The target is a BACON domain-containing protein from Sphingobacteriaceae, possibly just one domain of it.

Target sequence: MKKVTRWMALSLAVALIVSVSSCKKDKDSPNGTHKIVYKAEISGGGQISTAIFTNAQGDQTTQTDVNTTTWTSAELTIPESVQVIGFGCSGSGATASSTLKIQIYVDGNLVKENTGTGTILTASTTYSF

Starting minibinder sequence: QSEKEEEYFERFMEFMIRSRRKLEEAEKNGDGELASFYRTLGRLFLDEQEEKFRKYGEKYRKEFEELKRFFYQ

Here is the predicted structure of the unmutated complex.
């Protein structure tokens, strides 16, 4: 089932077990931020060439000359003032069956995924908080 | 209600202006692959937000549609 792209569909279904160390600071959500990780992987041979992703300032960062079959961003702390994020990758596949899968993780949860297939590989996706 | 909606729309407009500048820069540099990427991302950003701004009503519709005309050309 695809994640809804409409209003905030948090995929976090974790029942919160409050530890003895819990304090009221956690209750106030002191920063209102999100931890974002972008991931890309080629299967069936090929190389990722370019990754474009929304950074912590709400701008797009372009990384060229990646030259690997996998790529993972640093964990980004993105403020709540950033309303939408995006991720795109390009690369080349070794065969027509090569695939590029990209993923957006928000606070440890996979919220968006997309794929491309072929010798010319591209995939892009976005997520609205 | 409308103050929060205005702030949200203004932040989204700033985001889209930055995205548009990235696309325009890539086009000026003759980097067709990068330009195509920024155009695709710009379209997806708009698609992701379209339902929210439709609910905000007429006030923001013209600016939103102008963005769509630019990215979907």
């Amino acid at each position: 089932m695809k994640k809804v792209t409409r209003w905030m569909a948090l995929s976090l279904a974790v029942a919160l077990i409050v530890s003895v160390s819990s304090c009221k600071k956690d209750k106030d959500s002191p920063n209102g931020t999100h931890k974002i990780v972008y991931k890309a992987e080629i299967s069936g041979g090929g190389q990722i060439s370019t990754a474009i992703f929304t950074n912590a300032q709400g701008d797009q960062t372009t990384q060229t000359d990646v030259n690997t079959t996998t790529w993972t961003s640093a964990e980004l702390t993105i403020p709540e003032s950033v309303q939408v994020i995006g991720f795109g990758c390009s690369g080349s596949g070794a065969t027509a069956s090569s695939t590029l899968k990209i993923q957006i993780y928000v606070d440890g949860n996979l919220v968006k995924e997309n794929t491309g297939t072929g010798t010319i590989l591209t995939a892009s996706t976005t997520y609205s908080f | 209600q409308s103050e929060k909606e205005e702030e949200y729309f203004e932040r989204f407009m700033e985001f889209m202006i930055r995205s548009r500048r990235k696309l325009e820069e890539a086009e000026k540099n003759g980097d067709g692959e990068l330009a195509s990427f920024y155009r695709t991302l710009g379209r997806l950003f708009l698609d992701e937000q379209e339902e929210k701004f439709r609910k905000y009503g007429e006030k923001y519709r013209k600016e939103f549609e102008e963005l769509k005309r630019f990215f979907y050309q």

All structures and effects on binding described here were predicted by computation, not measured in a laboratory.

## Variant 1: Y8D + Y38L + L41V + E48M

In the binder's first helix, Y8 packed on the target's Q83 and made a backbone hydrogen bond with it. In the second, Y38 touched target I52, Q60 and T62, L41 lay against I52 and G86, and E48 formed a salt bridge with K112 and hydrogen bonds with T126 and S128.

The result was a large predicted loss. No reliable binding position emerged, so no single replacement could be blamed.

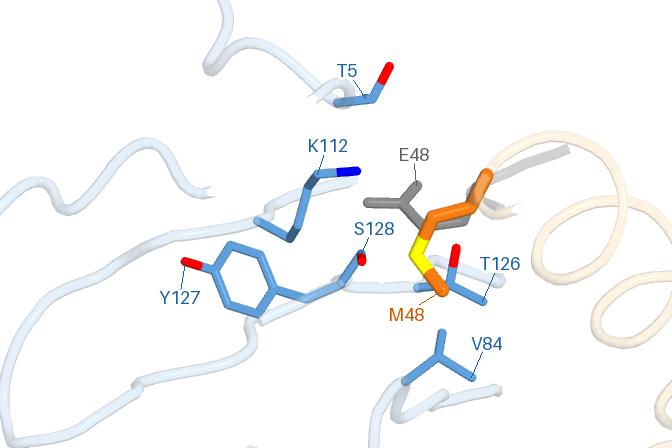
E48M overlaid on the earlier pose near target K112, T126 and S128, with the old side chain gray, the new one orange and target residues blue. The close-ups each come from a single predicted structure, whose polar contacts are dashed; only those that persist from model to model count as bonds in the text.

## Variant 2: F12W + F37L + L44G + K52G

Binder F12 contacted target Q83 and V84, F37 covered T50, I52 and G88 to S90, and L44 rested on S124 to T126. Binder K52 had no lasting partner.

Predicted binding was essentially unchanged, and the starting design stayed. The binder shifted: W12 hydrogen-bonded to target T126, L37 kept T50 and I52, and G44 only grazed S124. New contacts may have offset the lost packing.

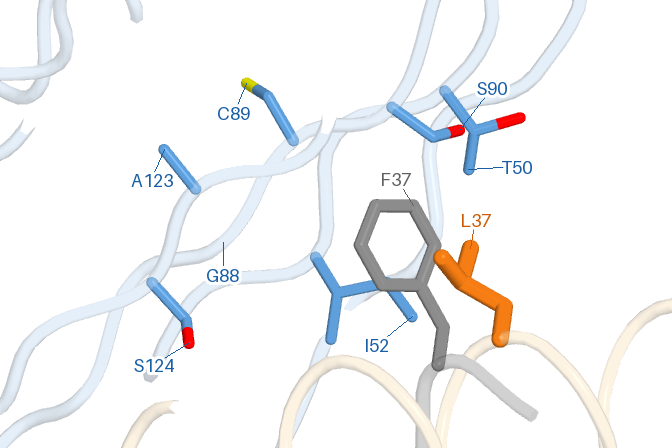
F37L beside target T50, I52 and G88 to S90.

## Variant 3: F15R

F15, in the binder's first helix, packed against target G58 and V84.

This replacement brought a large predicted gain and became the best design so far. R15 kept that packing and added hydrogen bonds to target T54 and the backbones of G58, V82 and V84. Arginine probably suited the site because its long stem can pack while its tip donates hydrogen bonds, which a phenyl ring cannot do.

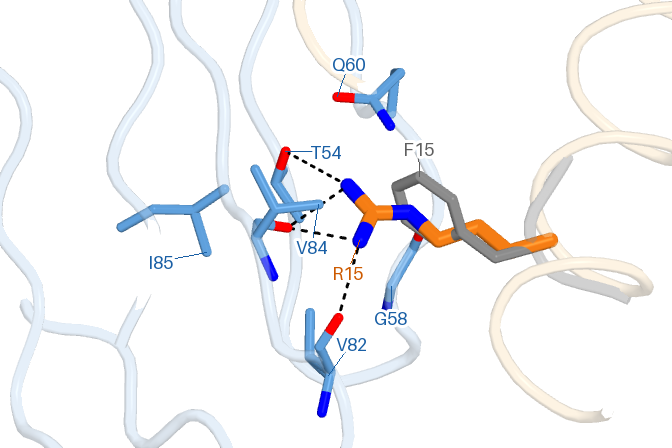
F15R near target T54, G58, V82 and V84, with the old binder overlaid on the new pose.

## Variant 4: Y8F + F9I + Y38E + Q49G

Binder Y8 touched target S81 and Q83, Y38 packed on I52 and Q60, and Q49 touched V84 and hydrogen-bonded to S128. F9 made no persistent contact.

A large predicted loss followed. The binder moved, E38 traded packing for a hydrogen bond to target Q60, and R15 lost its bonds to T54 and V82. A charge beside the target's hydrophobic I52 may have contributed.

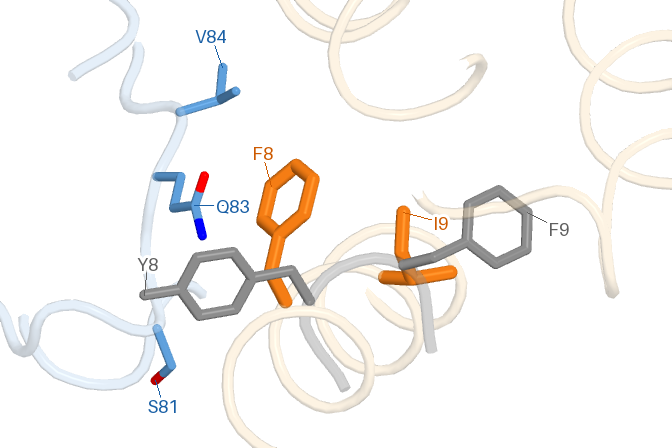
Y8F and F9I with target S81, Q83 and V84.

## Variant 5: F12L + L41H + E48N + E51L

Binder F12 lay on target V84, L41 on I52 and G86, and E48 reached V84, K112, T126 and S128. E51 had no regular partner.

The predicted loss was large, and the binder could not be placed with confidence. A polar histidine may have suited leucine's hydrophobic site poorly, though its effect was not isolated.

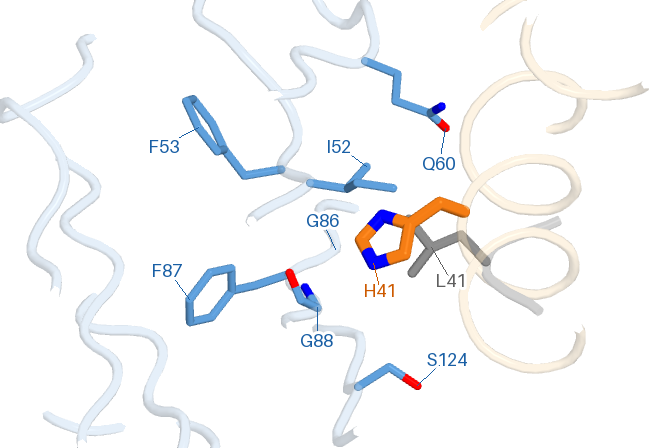
L41H near target I52 and G86.

## Variant 6: F45I

The ring of binder F45 spanned target Q60, V84, I85, G86 and T126.

The variant showed a clear predicted loss. I45 reached only V84, and binder F12 and F37 lost their packing on target V84 and T50, respectively. With these neighbours, the shorter side chain apparently left the surface underfilled.

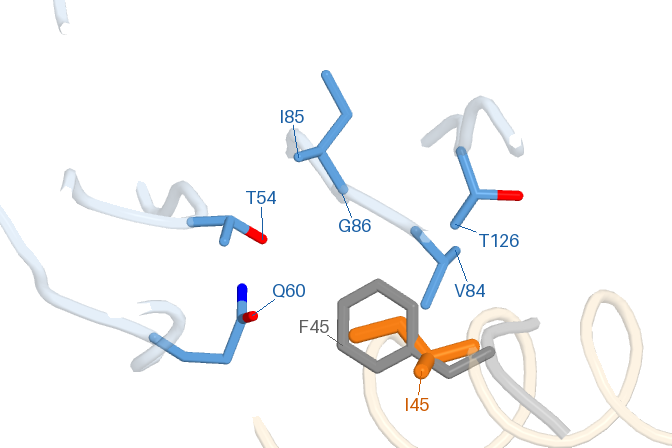
F45I among target Q60, V84, I85, G86 and T126.

## Variant 7: E33Y

E33, in the binder's second helix, hydrogen-bonded to target T50 and S90.

Here too there was a clear predicted loss. Y33 found no stable partner, and the distant salt bridge from binder E48 to target K112 disappeared. A bulky ring probably could not mimic a flexible carboxylate accepting bonds from hydroxyl groups.

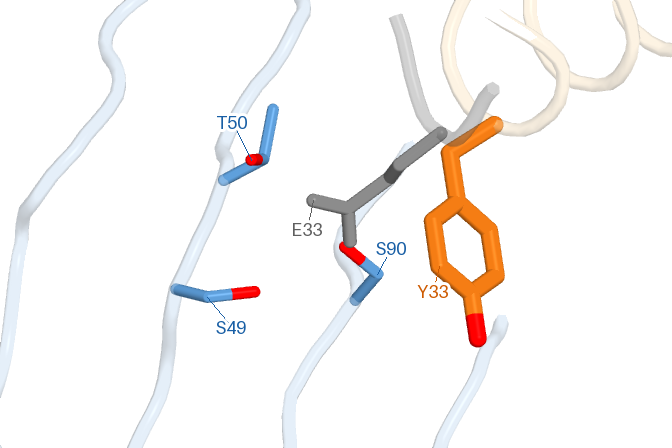
E33Y near target S49, T50 and S90.

## Variant 8: E48Y

Binder E48 packed on target V84 and T126, paired with K112 and hydrogen-bonded to T126 and S128.

Tyrosine caused a large predicted loss. It packed on V84 and S128 without those polar bonds, while binder R15 lost its hydrogen bonds to target T54, V82 and V84. The ring's bulk may have disturbed the fit across both helices.

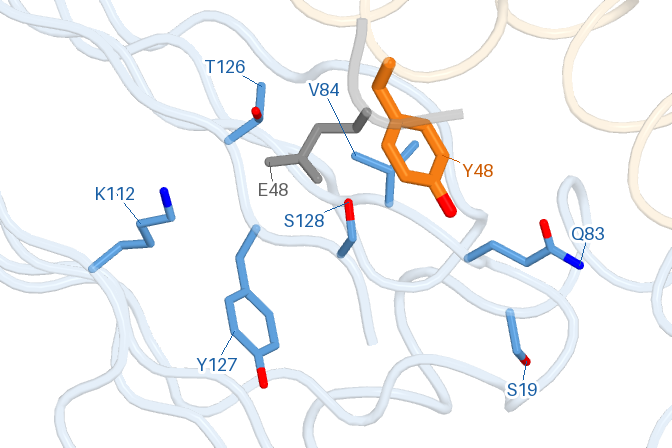
Binder E48Y with target V84, K112, T126 and S128.

## Variant 9: R11Q + L41E + F45H + Q49R

Binder R11 brushed target S81, and Q49 contacted V84 and S128. L41 and F45 together covered the target's I52, Q60, V84 to G86 and T126.

The outcome was a large predicted loss, with no dependable model of the complex. Burying polar groups at positions 41 and 45 was a plausible cause, since they must shed water to sit there.

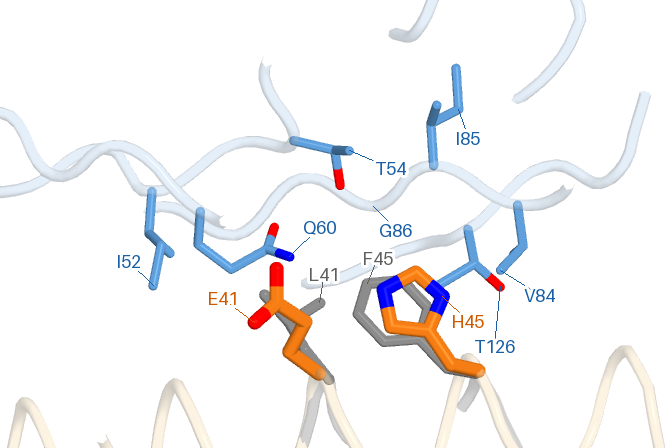
F45H and L41E overlaid on the earlier pose near target I52, V84 and G86.

## Variant 10: E33D

This replacement shortened the binder glutamate that hydrogen-bonded to target T50 and S90, keeping its charge.

Even so small a change produced a large predicted loss. D33 held neither partner, and the bonds from binder R15 to target T54 and binder E48 to target K112 also went. Reach evidently mattered, since charge alone was not enough.

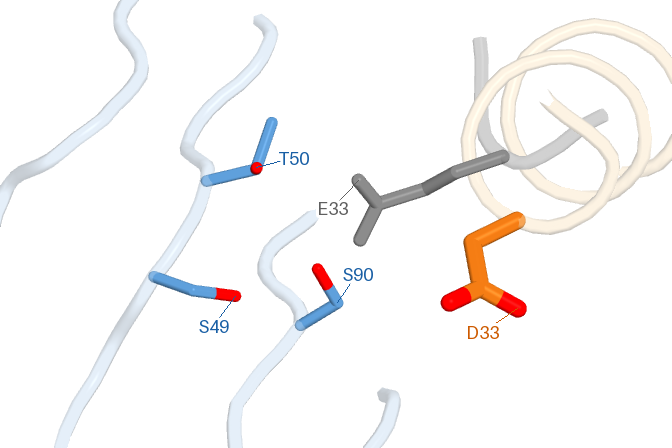
E33D near target S49, T50 and S90.

## Variant 11: Y38L + T40N + E50W + E51I

Binder Y38 rested on target I52 and Q60, and T40 skimmed S124. Binder E50 and E51 had no consistent target contact.

These replacements gave a large predicted loss and no credible binding position. The earlier contacts offered little explanation, although exchanging two charges for hydrophobic side chains might have affected the binder itself.

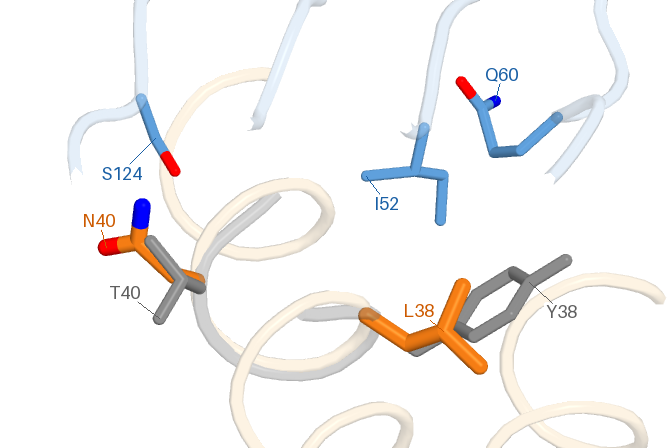
Y38L and T40N overlaid on the earlier pose near target I52, Q60 and S124.

## Variant 12: Y8T

Binder Y8 lay against the target loop carrying S81 and Q83, with a backbone hydrogen bond to Q83.

The predicted loss was large. T8 did not hold the loop, the binder shifted, and its E33 and Y38 lost target S90 and I52, respectively. Tyrosine had probably helped fix the whole binder's orientation.

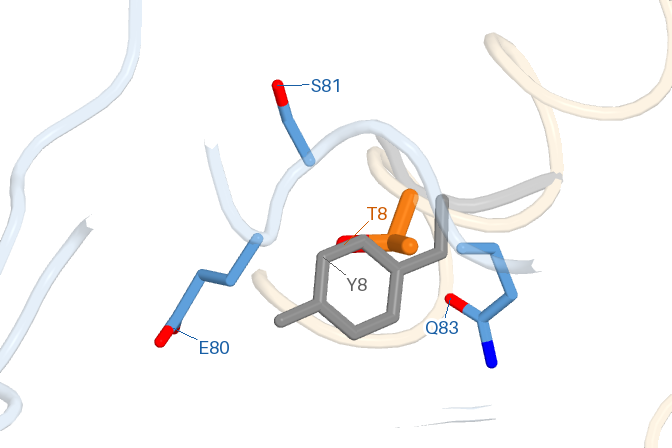
Y8T near target E80, S81 and Q83, with the old binder overlaid on the new pose.

## Variant 13: M13L + R15M + L44Q + E48A

Binder R15 bonded to target T54 and nearby backbone, L44 packed on S124 and T126, and E48 engaged V84, K112, T126 and S128. M13 had no steady partner.

There was no appreciable predicted change, and the F15R design stayed. M15 packed on target D59 and Q60, Q44 hydrogen-bonded to S124, and A48 made only faint contact. Binder K4 and E7 gained bonds to target E80 and S81, perhaps compensating. Neither R15 nor E48 was therefore indispensable in this combination.

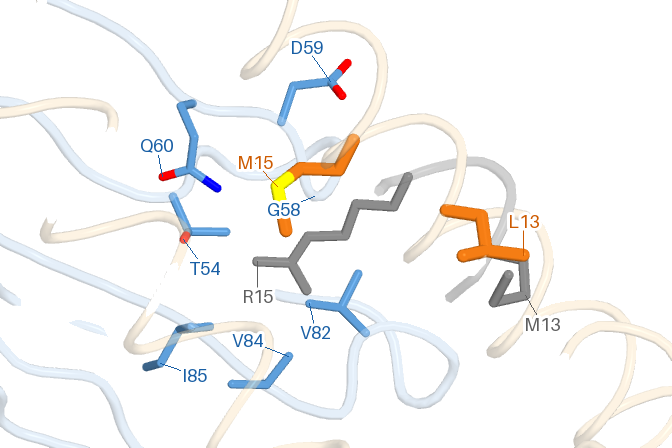
R15M and M13L with target T54, G58, D59, Q60 and V84.

## Variant 14: R18A + F37N + Y38F + E51K

Binder R18 formed a salt bridge with target D59, F37 covered T50, I52 and G88 to S90, and Y38 touched I52 and Q60. E51 had no lasting contact.

A clear predicted loss resulted. The binder shifted, A18 lost target D59, N37 kept only I52 and G88, and F38 only I52. Both the missing charge pair and the thinner packing could have contributed.

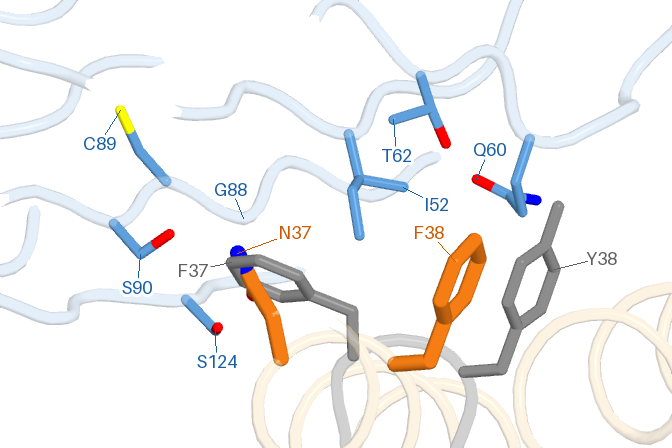
F37N and Y38F near target I52, Q60 and G88.

## Variant 15: L34I + F37L + Y38L + F45I

Along the binder's second helix, L34 grazed target I52 and T62. F37, Y38 and F45 covered strand residues including the target's T50, I52, Q60, V84 to G86 and G88 to S90.

Together these gave a clear predicted gain and became the best design so far. I34 packed on target T62 and T64, L37 kept its partners except S90, L38 retained I52 and Q60, and I45 touched V84. Binder E33 gained a bond to target S49, and binder K22 one to the Q60 backbone.

F45I had been a predicted loss alone, and Y38L had appeared in two losing variants. Shrinking several side chains together may have let the helix settle evenly, but none could be credited individually.

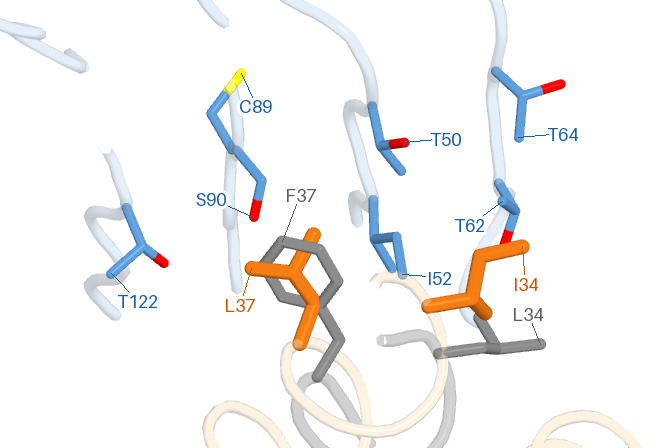
F37L and L34I with target T50, I52, T62 and T64.

## Variant 16: R11M + T40D + L44A + K52P

Binder R11 and T40 lightly touched target S81 and S124, respectively. L44 packed on target S124 and T126, and binder K52 hydrogen-bonded to target Q83.

Predicted binding held about level, so these were not carried forward. M11 and D40 remained marginal, A44 brushed target T126, and P52 lost its partner, while binder Q49 gained a bond to Q83. These positions seemed fairly tolerant.

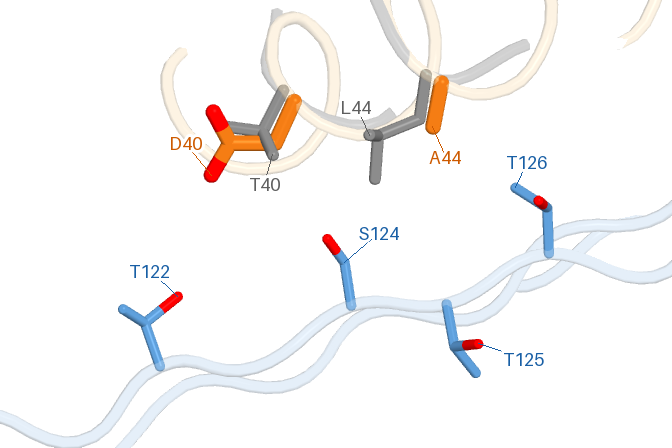
L44A and T40D near target S124 and T126.

## Variant 17: E33K + L44F + I45V + Q49E

Binder E33 hydrogen-bonded to target S49 and T50 and packed on T50 and S90. L44 lay on target S124 and T126, while I45 and Q49 touched V84.

The variant suffered a large predicted loss. The other replacements kept their packing, but K33 merely grazed target S90, and binder R15 lost its bonds to T54 and V84. Losing glutamate was a likely contributor, given the single replacements at position 33.

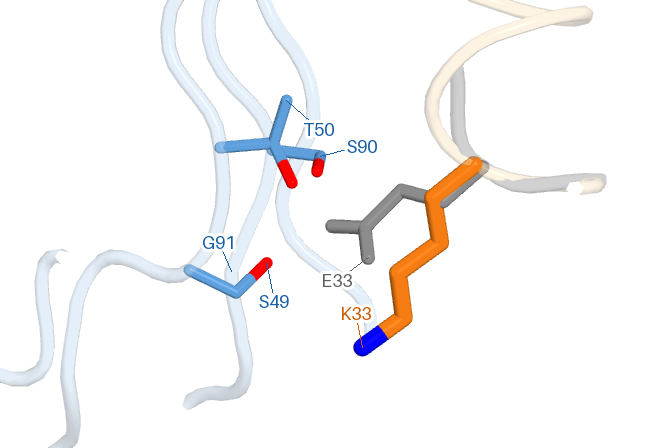
E33K near target S49, T50 and S90.

## What the target wants

The best design overall was variant 15, carrying F15R + L34I + F37L + Y38L + F45I. It was a large predicted gain over the start, with a confidently modelled interface.

Final sequence: QSEKEEEYFERFMERMIRSRRKLEEAEKNGDGEIASLLRTLGRLILDEQEEKFRKYGEKYRKEFEELKRFFYQ

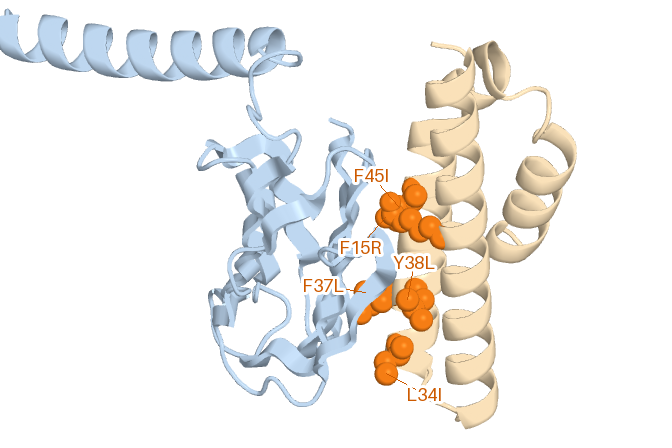
The final complex, with the target pale blue, the binder pale orange and side chains differing from the start as orange spheres.

The predictions favored hydrophobic side chains at binder positions 34, 37, 38, 41 and 45, covering the target strands around I52, T62, V84 and G86 to G88. Leucine and isoleucine worked as a matched set. Every variant that replaced L41 lost a reliable pose, though always alongside other replacements.

Around this core, the predictions favored tyrosine at binder position 8 against target Q83, arginine at 15 for T54 and nearby backbone, and glutamate at 33 for S49, T50 and S90. Binder F12 on target V84, R18 on D59 and E48 on T126 and S128 added support, while binder positions 11, 44 and 52 appeared more forgiving.

The changes to avoid, according to the predictions, were threonine at binder position 8, a shorter or aromatic residue at 33, tyrosine at 48, shrinking 45 on its own and, less certainly, polar or charged groups in the hydrophobic core.